# Antibody Fv variants against a DUF3515 domain-containing protein

The target was a DUF3515 domain-containing protein from Ornithinimicrobiaceae.

Target sequence: MRPRTGLLAAALGLVSLTACGEGAVRAVPFDASDSAVCLEVAARWPGTIGPYEARVTAVQSEGVAAWGEPPIVARCGKAPPGPTTDPCIDVGGVDWVATVLDDGGTMFTTYGRDPAIEVLVPESYDSHPLLLPPLDDAARVVPQTLGECSSPQG

Starting Fv, numbered sequentially along each chain: VH: EVQLVQSGAEVKKPGESLKISCKGSGYNFTSYLLGWVRQMPGKGLEWMGDIWPLPSGTTYSEKFKVQVTISADKSISTAYLQWSSLKASDTAMYYCARWFLVGNPKREYSSDYWGQGTLVTVSS VL: DIVMTQTPLSLSVTPGQPASISCRSSQSLLNDYDKFFLHWYLQKPGQSPQLLIYKISDRASGVPDRFSGSGSGTDFTLKISRVEAEDVGVYYCSQRSDGILTFGQGTKVEIK

Modelled complex:
Amino acid sequence: MRPRTGLLAAALGLVSLTACGEGAVRAVPFDASDSAVCLEVAARWPGTIGPYEARVTAVQSEGVAAWGEPPIVARCGKAPPGPTTDPCIDVGGVDWVATVLDDGGTMFTTYGRDPAIEVLVPESYDSHPLLLPPLDDAARVVPQTLGECSSPQG
Amino acid sequence: EVQLVQSGAEVKKPGESLKISCKGSGYNFTSYLLGWVRQMPGKGLEWMGDIWPLPSGTTYSEKFKVQVTISADKSISTAYLQWSSLKASDTAMYYCARWFLVGNPKREYSSDYWGQGTLVTVSS
Amino acid sequence: DIVMTQTPLSLSVTPGQPASISCRSSQSLLNDYDKFFLHWYLQKPGQSPQLLIYKISDRASGVPDRFSGSGSGTDFTLKISRVEAEDVGVYYCSQRSDGILTFGQGTKVEIK
Repeated sequence: MRPRTGLLAAALGLVSLTACGEGAVRAVPFDASDSAVCLEVAARWPGTIGPYEARVTAVQSEGVAAWGEPPIVARCGKAPPGPTTDPCIDVGGVDWVATVLDDGGTMFTTYGRDPAIEVLVPESYDSHPLLLPPLDDAARVVPQTLGECSSPQG
Repeated sequence: EVQLVQSGAEVKKPGESLKISCKGSGYNFTSYLLGWVRQMPGKGLEWMGDIWPLPSGTTYSEKFKVQVTISADKSISTAYLQWSSLKASDTAMYYCARWFLVGNPKREYSSDYWGQGTLVTVSS
Repeated sequence: DIVMTQTPLSLSVTPGQPASISCRSSQSLLNDYDKFFLHWYLQKPGQSPQLLIYKISDRASGVPDRFSGSGSGTDFTLKISRVEAEDVGVYYCSQRSDGILTFGQGTKVEIK
């Protein structure tokens, strides 16, 4: 009496479960991530950031996108940052406030645009600001009406 | 105005250590990548590596990764290029450069800025 | 690393005549990421390099309109519509992929 080899094929669906579960990016949308403006931003998400391919996210929101492993995560809908001493970086005419996180990653938030876009870059990537240019078209959907980075931050 | 001022020329012997500097002024030092570029006598430009002067920000050319250390002291807006043991083949001009990432035409920071170069001569 | 190959390596030009410099990458530079980092530099005699063209075709601050850049994929071109005496020097293309910057070997431009 042979056990069902087809049931082992159903157990091989377990392989796809572990790969799919670990492959899905866990990112929580902002409340405004599904706003009309963030849907326009999402139409401009790049297909890749350099060699890093887009990834499936665990939450269905067009205002959230991810690339690479570990994931670079972009979220549209953040409240615009106020004045800060964090570095402000001009990338293609888009101002980004950079905050170094406790885990060594970098959080980039668009400055002077409402809503803001947040990009989280894990520590393991090289030259974190160099990952931002593919997002310029998406970021420019939201006009910069709230001011530009204006002061040296030391 | 943006300026990058490099330390003066060096004459060294093989096996000696060396640390050369690049001081930035007229801009927010932590807001830009700063790179080191080698130019051997009569040769072209070779990128050695970049630093973003924050805890996670150094990238090396594979060729130079084990040969040099790139570092910065953000409190004095200064980047460094350092050898633990010089070789005669390290004789070259060394430039620091502040890269723009992609400029806004309306901003004065829409161009690269380069230091004047530091000539390093290593001979026995 | 992506290799950038320039042709010609040396160019002698009569003043007022056009010049063209080619830069070929070992890998295609078609995606939006690569476009942001395709640049041209000029190193005049005895000077540090200076940015001339960025993002394939955009002129850096203060660069005259006789300089233009174009290209896609693996093939990129710098053109000088009318070469002047102050255009003498070595021209480099550069690119950055995955944070790694590489320069072409340089093209020396001289006046006849």

All structures and changes in binding were computed, not measured.

## 1. VH P55→T

VH P55, in CDR-H2, rested against target V100. Engineered into the starting design, the replacement tightened predicted binding, and this candidate became the current lead.

Threonine only grazed target V100 and T106, and VH T30, S31 and W52 lost contacts with target P87, C88 and I89, respectively. The contacts did not explain the gain, though removing proline may have relaxed the loop.

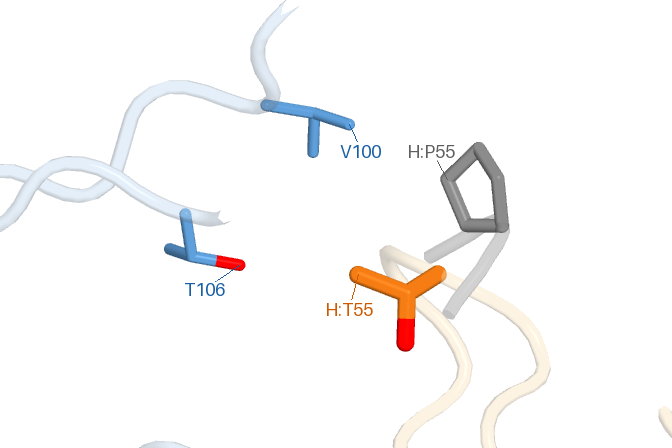
VH P55→T beside target V100 and T106, with the old side chain gray, the new one orange and target residues blue. Dashes in these pictures mark polar contacts in a single prediction; the text goes by what most predictions agree on, which may be fewer bonds.

## 2. VH F100→Y + VL D98→N

VH F100, in CDR-H3, had no lasting target contact, while VL D98, in CDR-L3, lay against target P51. Under this pair, predicted binding was essentially unaffected, and the current lead was kept.

The tyrosine also stayed off the target, and the asparagine met target G50 and P51. The negative charge at VL 98 appeared dispensable.

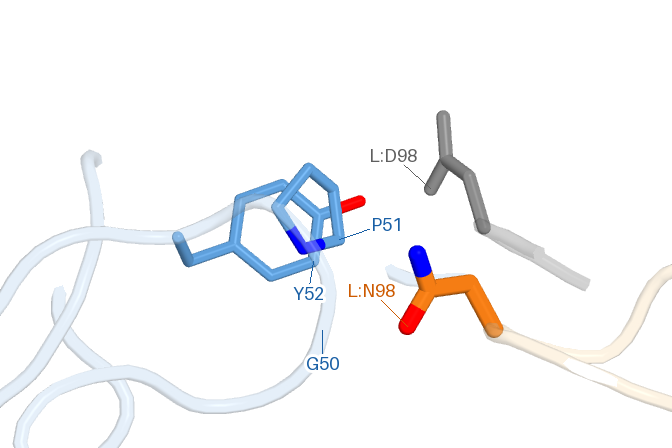
VL D98→N near target G50, P51 and Y52.

## 3. VL F36→M

VL F36, in CDR-L1, sat against target P133. The replacement's computed effect on binding was neutral, and it was not carried forward.

Methionine covered the same proline, suggesting that a flexible hydrophobic side chain served about as well as a ring.

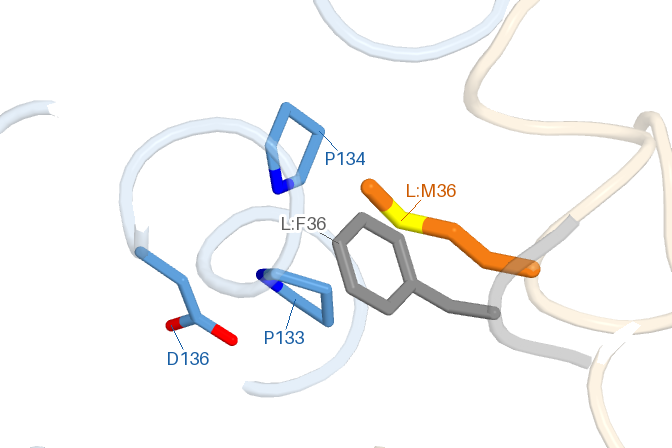
VL F36→M beside target P133, P134 and D136.

## 4. VH V102→G + VL D98→Y

VH V102, in CDR-H3, brushed target G92 and G93, and VL D98 contacted target P51. These replacements strengthened modelled binding, and the candidate became the current lead.

Glycine lightly touched target D90, G92 and G93, and tyrosine lay over target G50 and P51, while VH L101 lost contact with target L130. Glycine may have suited the close approach to the target's backbone, and aromatic rings often stack well on proline, but neither replacement was tested alone.

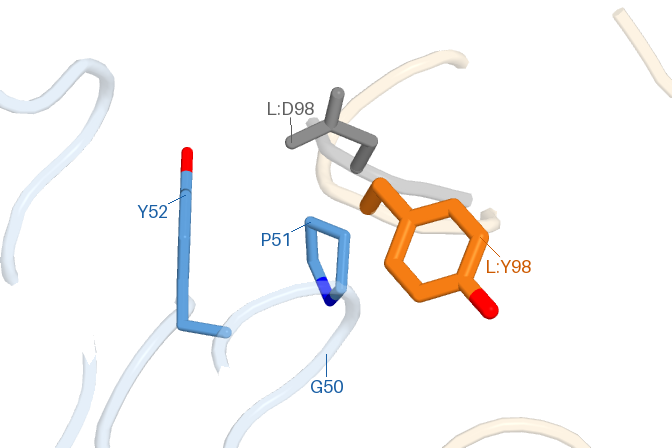
VL D98→Y near target G50, P51 and Y52.

## 5. VH L33→M + VH D50→L

VH L33, in CDR-H1, packed against target S127 and L130, both of which VH D50, in CDR-H2, only skimmed. Introduced into the current lead, the pair greatly loosened predicted binding and was dropped.

Methionine contacted target P129 and L130, and the new leucine also reached L130, but VL F37 lost its contact with that residue. The pair may have disturbed a closely fitted pocket around target L130, or removed a structural role of the aspartate.

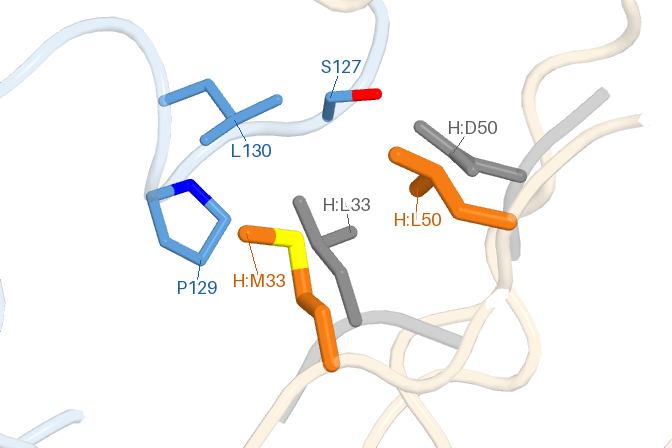
VH L33→M + VH D50→L around target S127, P129 and L130.

## 6. VH S31→M + VH T59→H

VH S31, in CDR-H1, lightly touched target P87, C88 and I89. VH T59, in CDR-H2, leaned on target D126 and hydrogen-bonded to target S127. With both replacements, expected binding was about the same, so the current lead stood.

Methionine settled more fully against target P87, C88 and I89, whereas histidine kept no stable contact. A gain at one site may have offset a loss at the other.

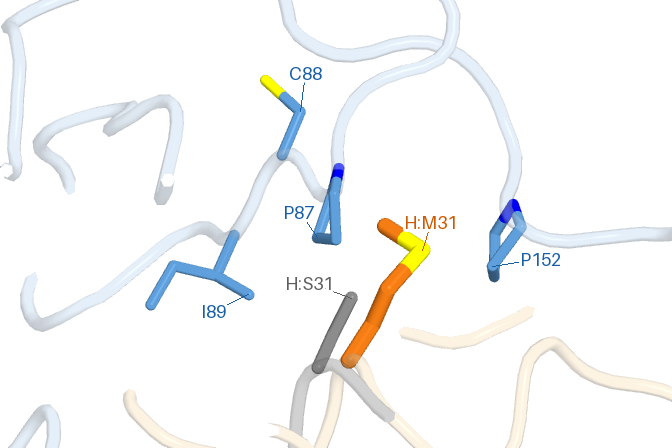
VH S31→M beside target P87, C88, I89 and P152.

## 7. VH R107→N

VH R107, in CDR-H3, formed salt bridges with target D90, D95 and E148. The predicted effect on binding was neutral, and the current lead kept its arginine.

Asparagine lost the bridges and only grazed target S151. Their net value was probably small, perhaps because the cost of taking charged groups out of water offset their attraction.

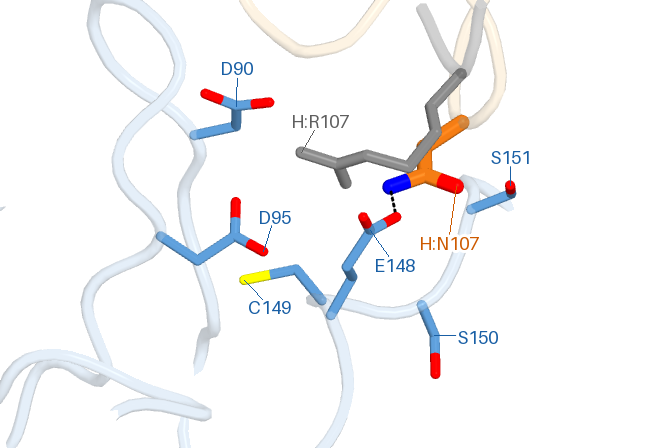
VH R107→N near target D90, D95, E148 and S151.

## 8. VH G103→R + VL Y98→G

VH G103, in CDR-H3, skimmed target D90, G92 and G93, while VL Y98 covered target G50 and P51. The pair weakened computed binding and was set aside.

Arginine lay against target D90 and VH L101 regained target L130, but VL G98 made no lasting contact. Either the missing ring or new bulk in CDR-H3 could have been responsible.

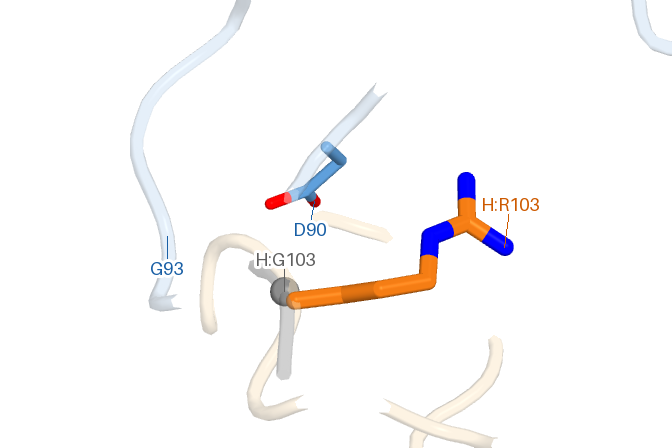
VH G103→R beside target D90 and G93.

## 9. VH L33→W

VH L33 rested on target S127 and L130. Built into the current lead, tryptophan loosened predicted binding sharply and was not retained.

The complex could not be modelled reliably, so the new contacts were unknown. The large indole probably did not fit the space that leucine had filled.

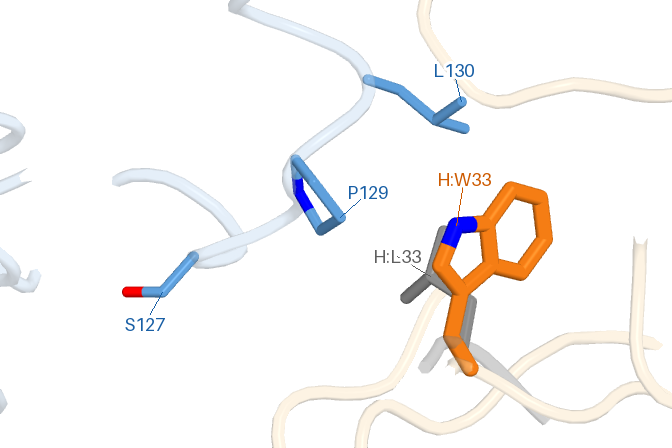
VH L33→W with target S127, P129 and L130.

## 10. VL Y33→W + VL Y98→D

VL Y33, in CDR-L1, contacted target L130 and P134, and VL Y98 lay on target G50 and P51. Under these replacements, predicted binding was better, and the candidate became the current lead.

Tryptophan lay across target P133 and P134, while the restored aspartate only brushed target G50. A broad ring may have suited the prolines, although its contribution was not isolated. Close packing at VL 98 appeared unnecessary.

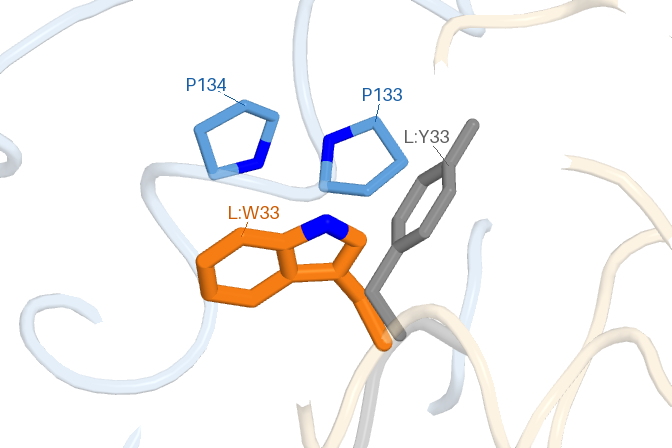
VL Y33→W at target P133 and P134, with the old binder laid onto the new pose.

## 11. VH L101→S + VH G103→Y

VH L101, in CDR-H3, packed against target L130 and shared a backbone hydrogen bond with target G92. VH G103 grazed target D90, G92 and G93. The modelled effect was strongly unfavorable for binding, and the current lead stayed.

Serine kept the backbone bond and added a hydrogen bond to the backbone of target D90, but no longer reached L130. Tyrosine scarcely met target G93. VH R107 lost its salt bridge to target E148, which VH K106 now contacted. Lost hydrophobic packing, bulk at VH 103, or both probably outweighed the added bond.

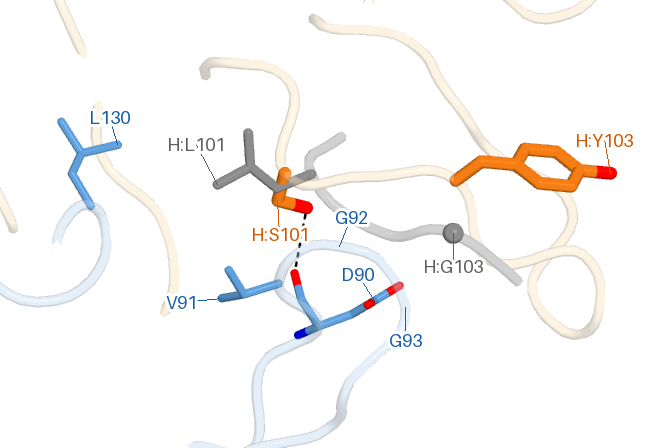
VH L101→S + VH G103→Y near target D90, V91, G92, G93 and L130.

## 12. VH E108→L + VL D32→K

VH E108, in CDR-H3, had no persistent target contact, and VL D32, in CDR-L1, sat near the like charge of target D137. Together the replacements greatly weakened predicted binding and were discarded.

Leucine contacted target D90 and lysine formed a salt bridge with target D137, but the Fv shifted. VH D50, W52 and T55 gained contacts with target H128, I89 and S127, respectively. Meanwhile VH L33 left target L130, VH W52 left target H128, and VH L101 lost its backbone bond to target G92. Attractive local contacts apparently came at the expense of the central fit.

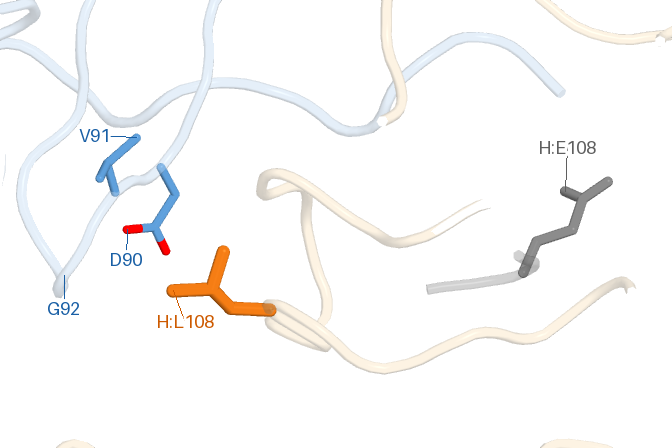
VH E108→L near target D90, V91 and G92, with the old binder laid onto the new pose.

## 13. VH Y32→H + VL W33→Y

VH Y32, in CDR-H1, rested on target P152, and VL W33 on target P133 and P134. Engineered into the current lead, the pair tightened computed binding and was carried forward.

Histidine only brushed target I89, and the restored tyrosine still covered P133 and P134. VH Y109 gained a hydrogen bond to the backbone of target C88 and packed against target C88 and C149. The smaller histidine may have made room for VH Y109, though it was not tested alone.

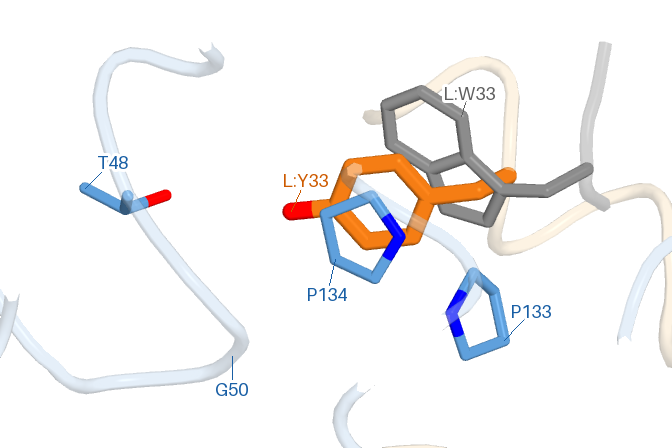
VL W33→Y near target T48, G50, P133 and P134.

## 14. VH T58→S + VH G102→H

VH T58, in CDR-H2, lightly touched target D126, and VH G102 skimmed target G92 and G93. Under this pair, predicted binding was far worse, and the current lead was unchanged.

Serine kept the light contact. Histidine made backbone hydrogen bonds with target G92 and G93, while VH Y109 lost contact with target S151. Replacing glycine may have strained CDR-H3 despite the new bonds, but a cost from VH T58→S could not be excluded.

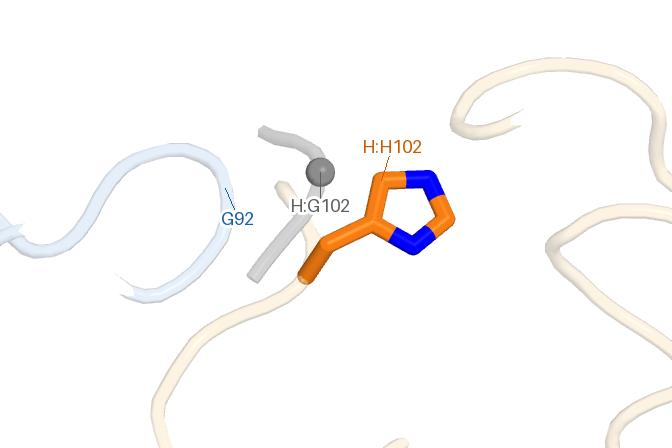
VH G102→H beside target G92.

## Final design and what the predictions favored

Candidate 13 was the best overall: VH: EVQLVQSGAEVKKPGESLKISCKGSGYNFTSHLLGWVRQMPGKGLEWMGDIWPLTSGTTYSEKFKVQVTISADKSISTAYLQWSSLKASDTAMYYCARWFLGGNPKREYSSDYWGQGTLVTVSS VL: DIVMTQTPLSLSVTPGQPASISCRSSQSLLNDYDKFFLHWYLQKPGQSPQLLIYKISDRASGVPDRFSGSGSGTDFTLKISRVEAEDVGVYYCSQRSDGILTFGQGTKVEIK

Its predicted binding was far better than that of the starting design, and its interface was modelled with confidence. It differed by VH Y32→H + VH P55→T + VH V102→G, since both accepted VL changes had been reversed.

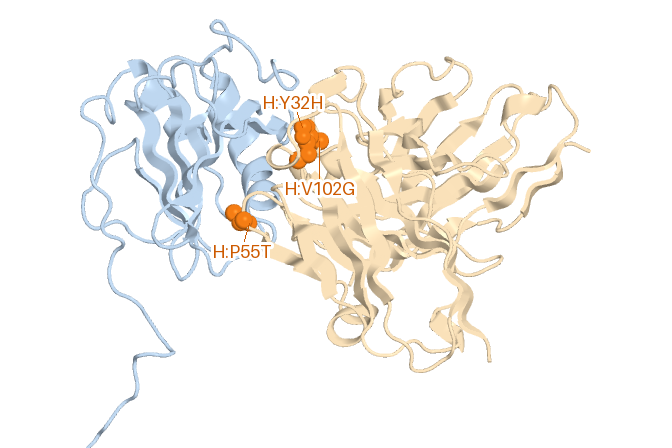
The final complex, with the target pale blue, the binder pale orange and side chains that differ from the start as orange spheres.

The predictions favored a closely fitted, largely hydrophobic surround for target L130, supplied by VH L33, VH L101, VL F37 and VL R96. Beside it, aromatic VH W52 and aliphatic VH L54 covered the target's strand surface at A98, V100, T106 and F108, although neither was varied. Target P133 and P134 accepted tyrosine or tryptophan at VL 33, and VL 36 tolerated methionine as well as phenylalanine.

Along target C88 to G93, the favored design used hydrogen bonds from VH S31, Y109, S110 and the L101 backbone, with glycines at VH 102 and 103. VH T59 bonded to target S127, and threonine was preferred over proline at VH 55. The charges at VH 107 and VL 98 appeared to matter little.

The predictions argued against tryptophan at VH 33 and, on the evidence of paired replacements only, against repacking VH 33 and 50, a small polar residue at VH 101, or bulk at VH 102 and 103. They favored preserving the fit around target L130 and G92 over adding hydrogen bonds or salt bridges.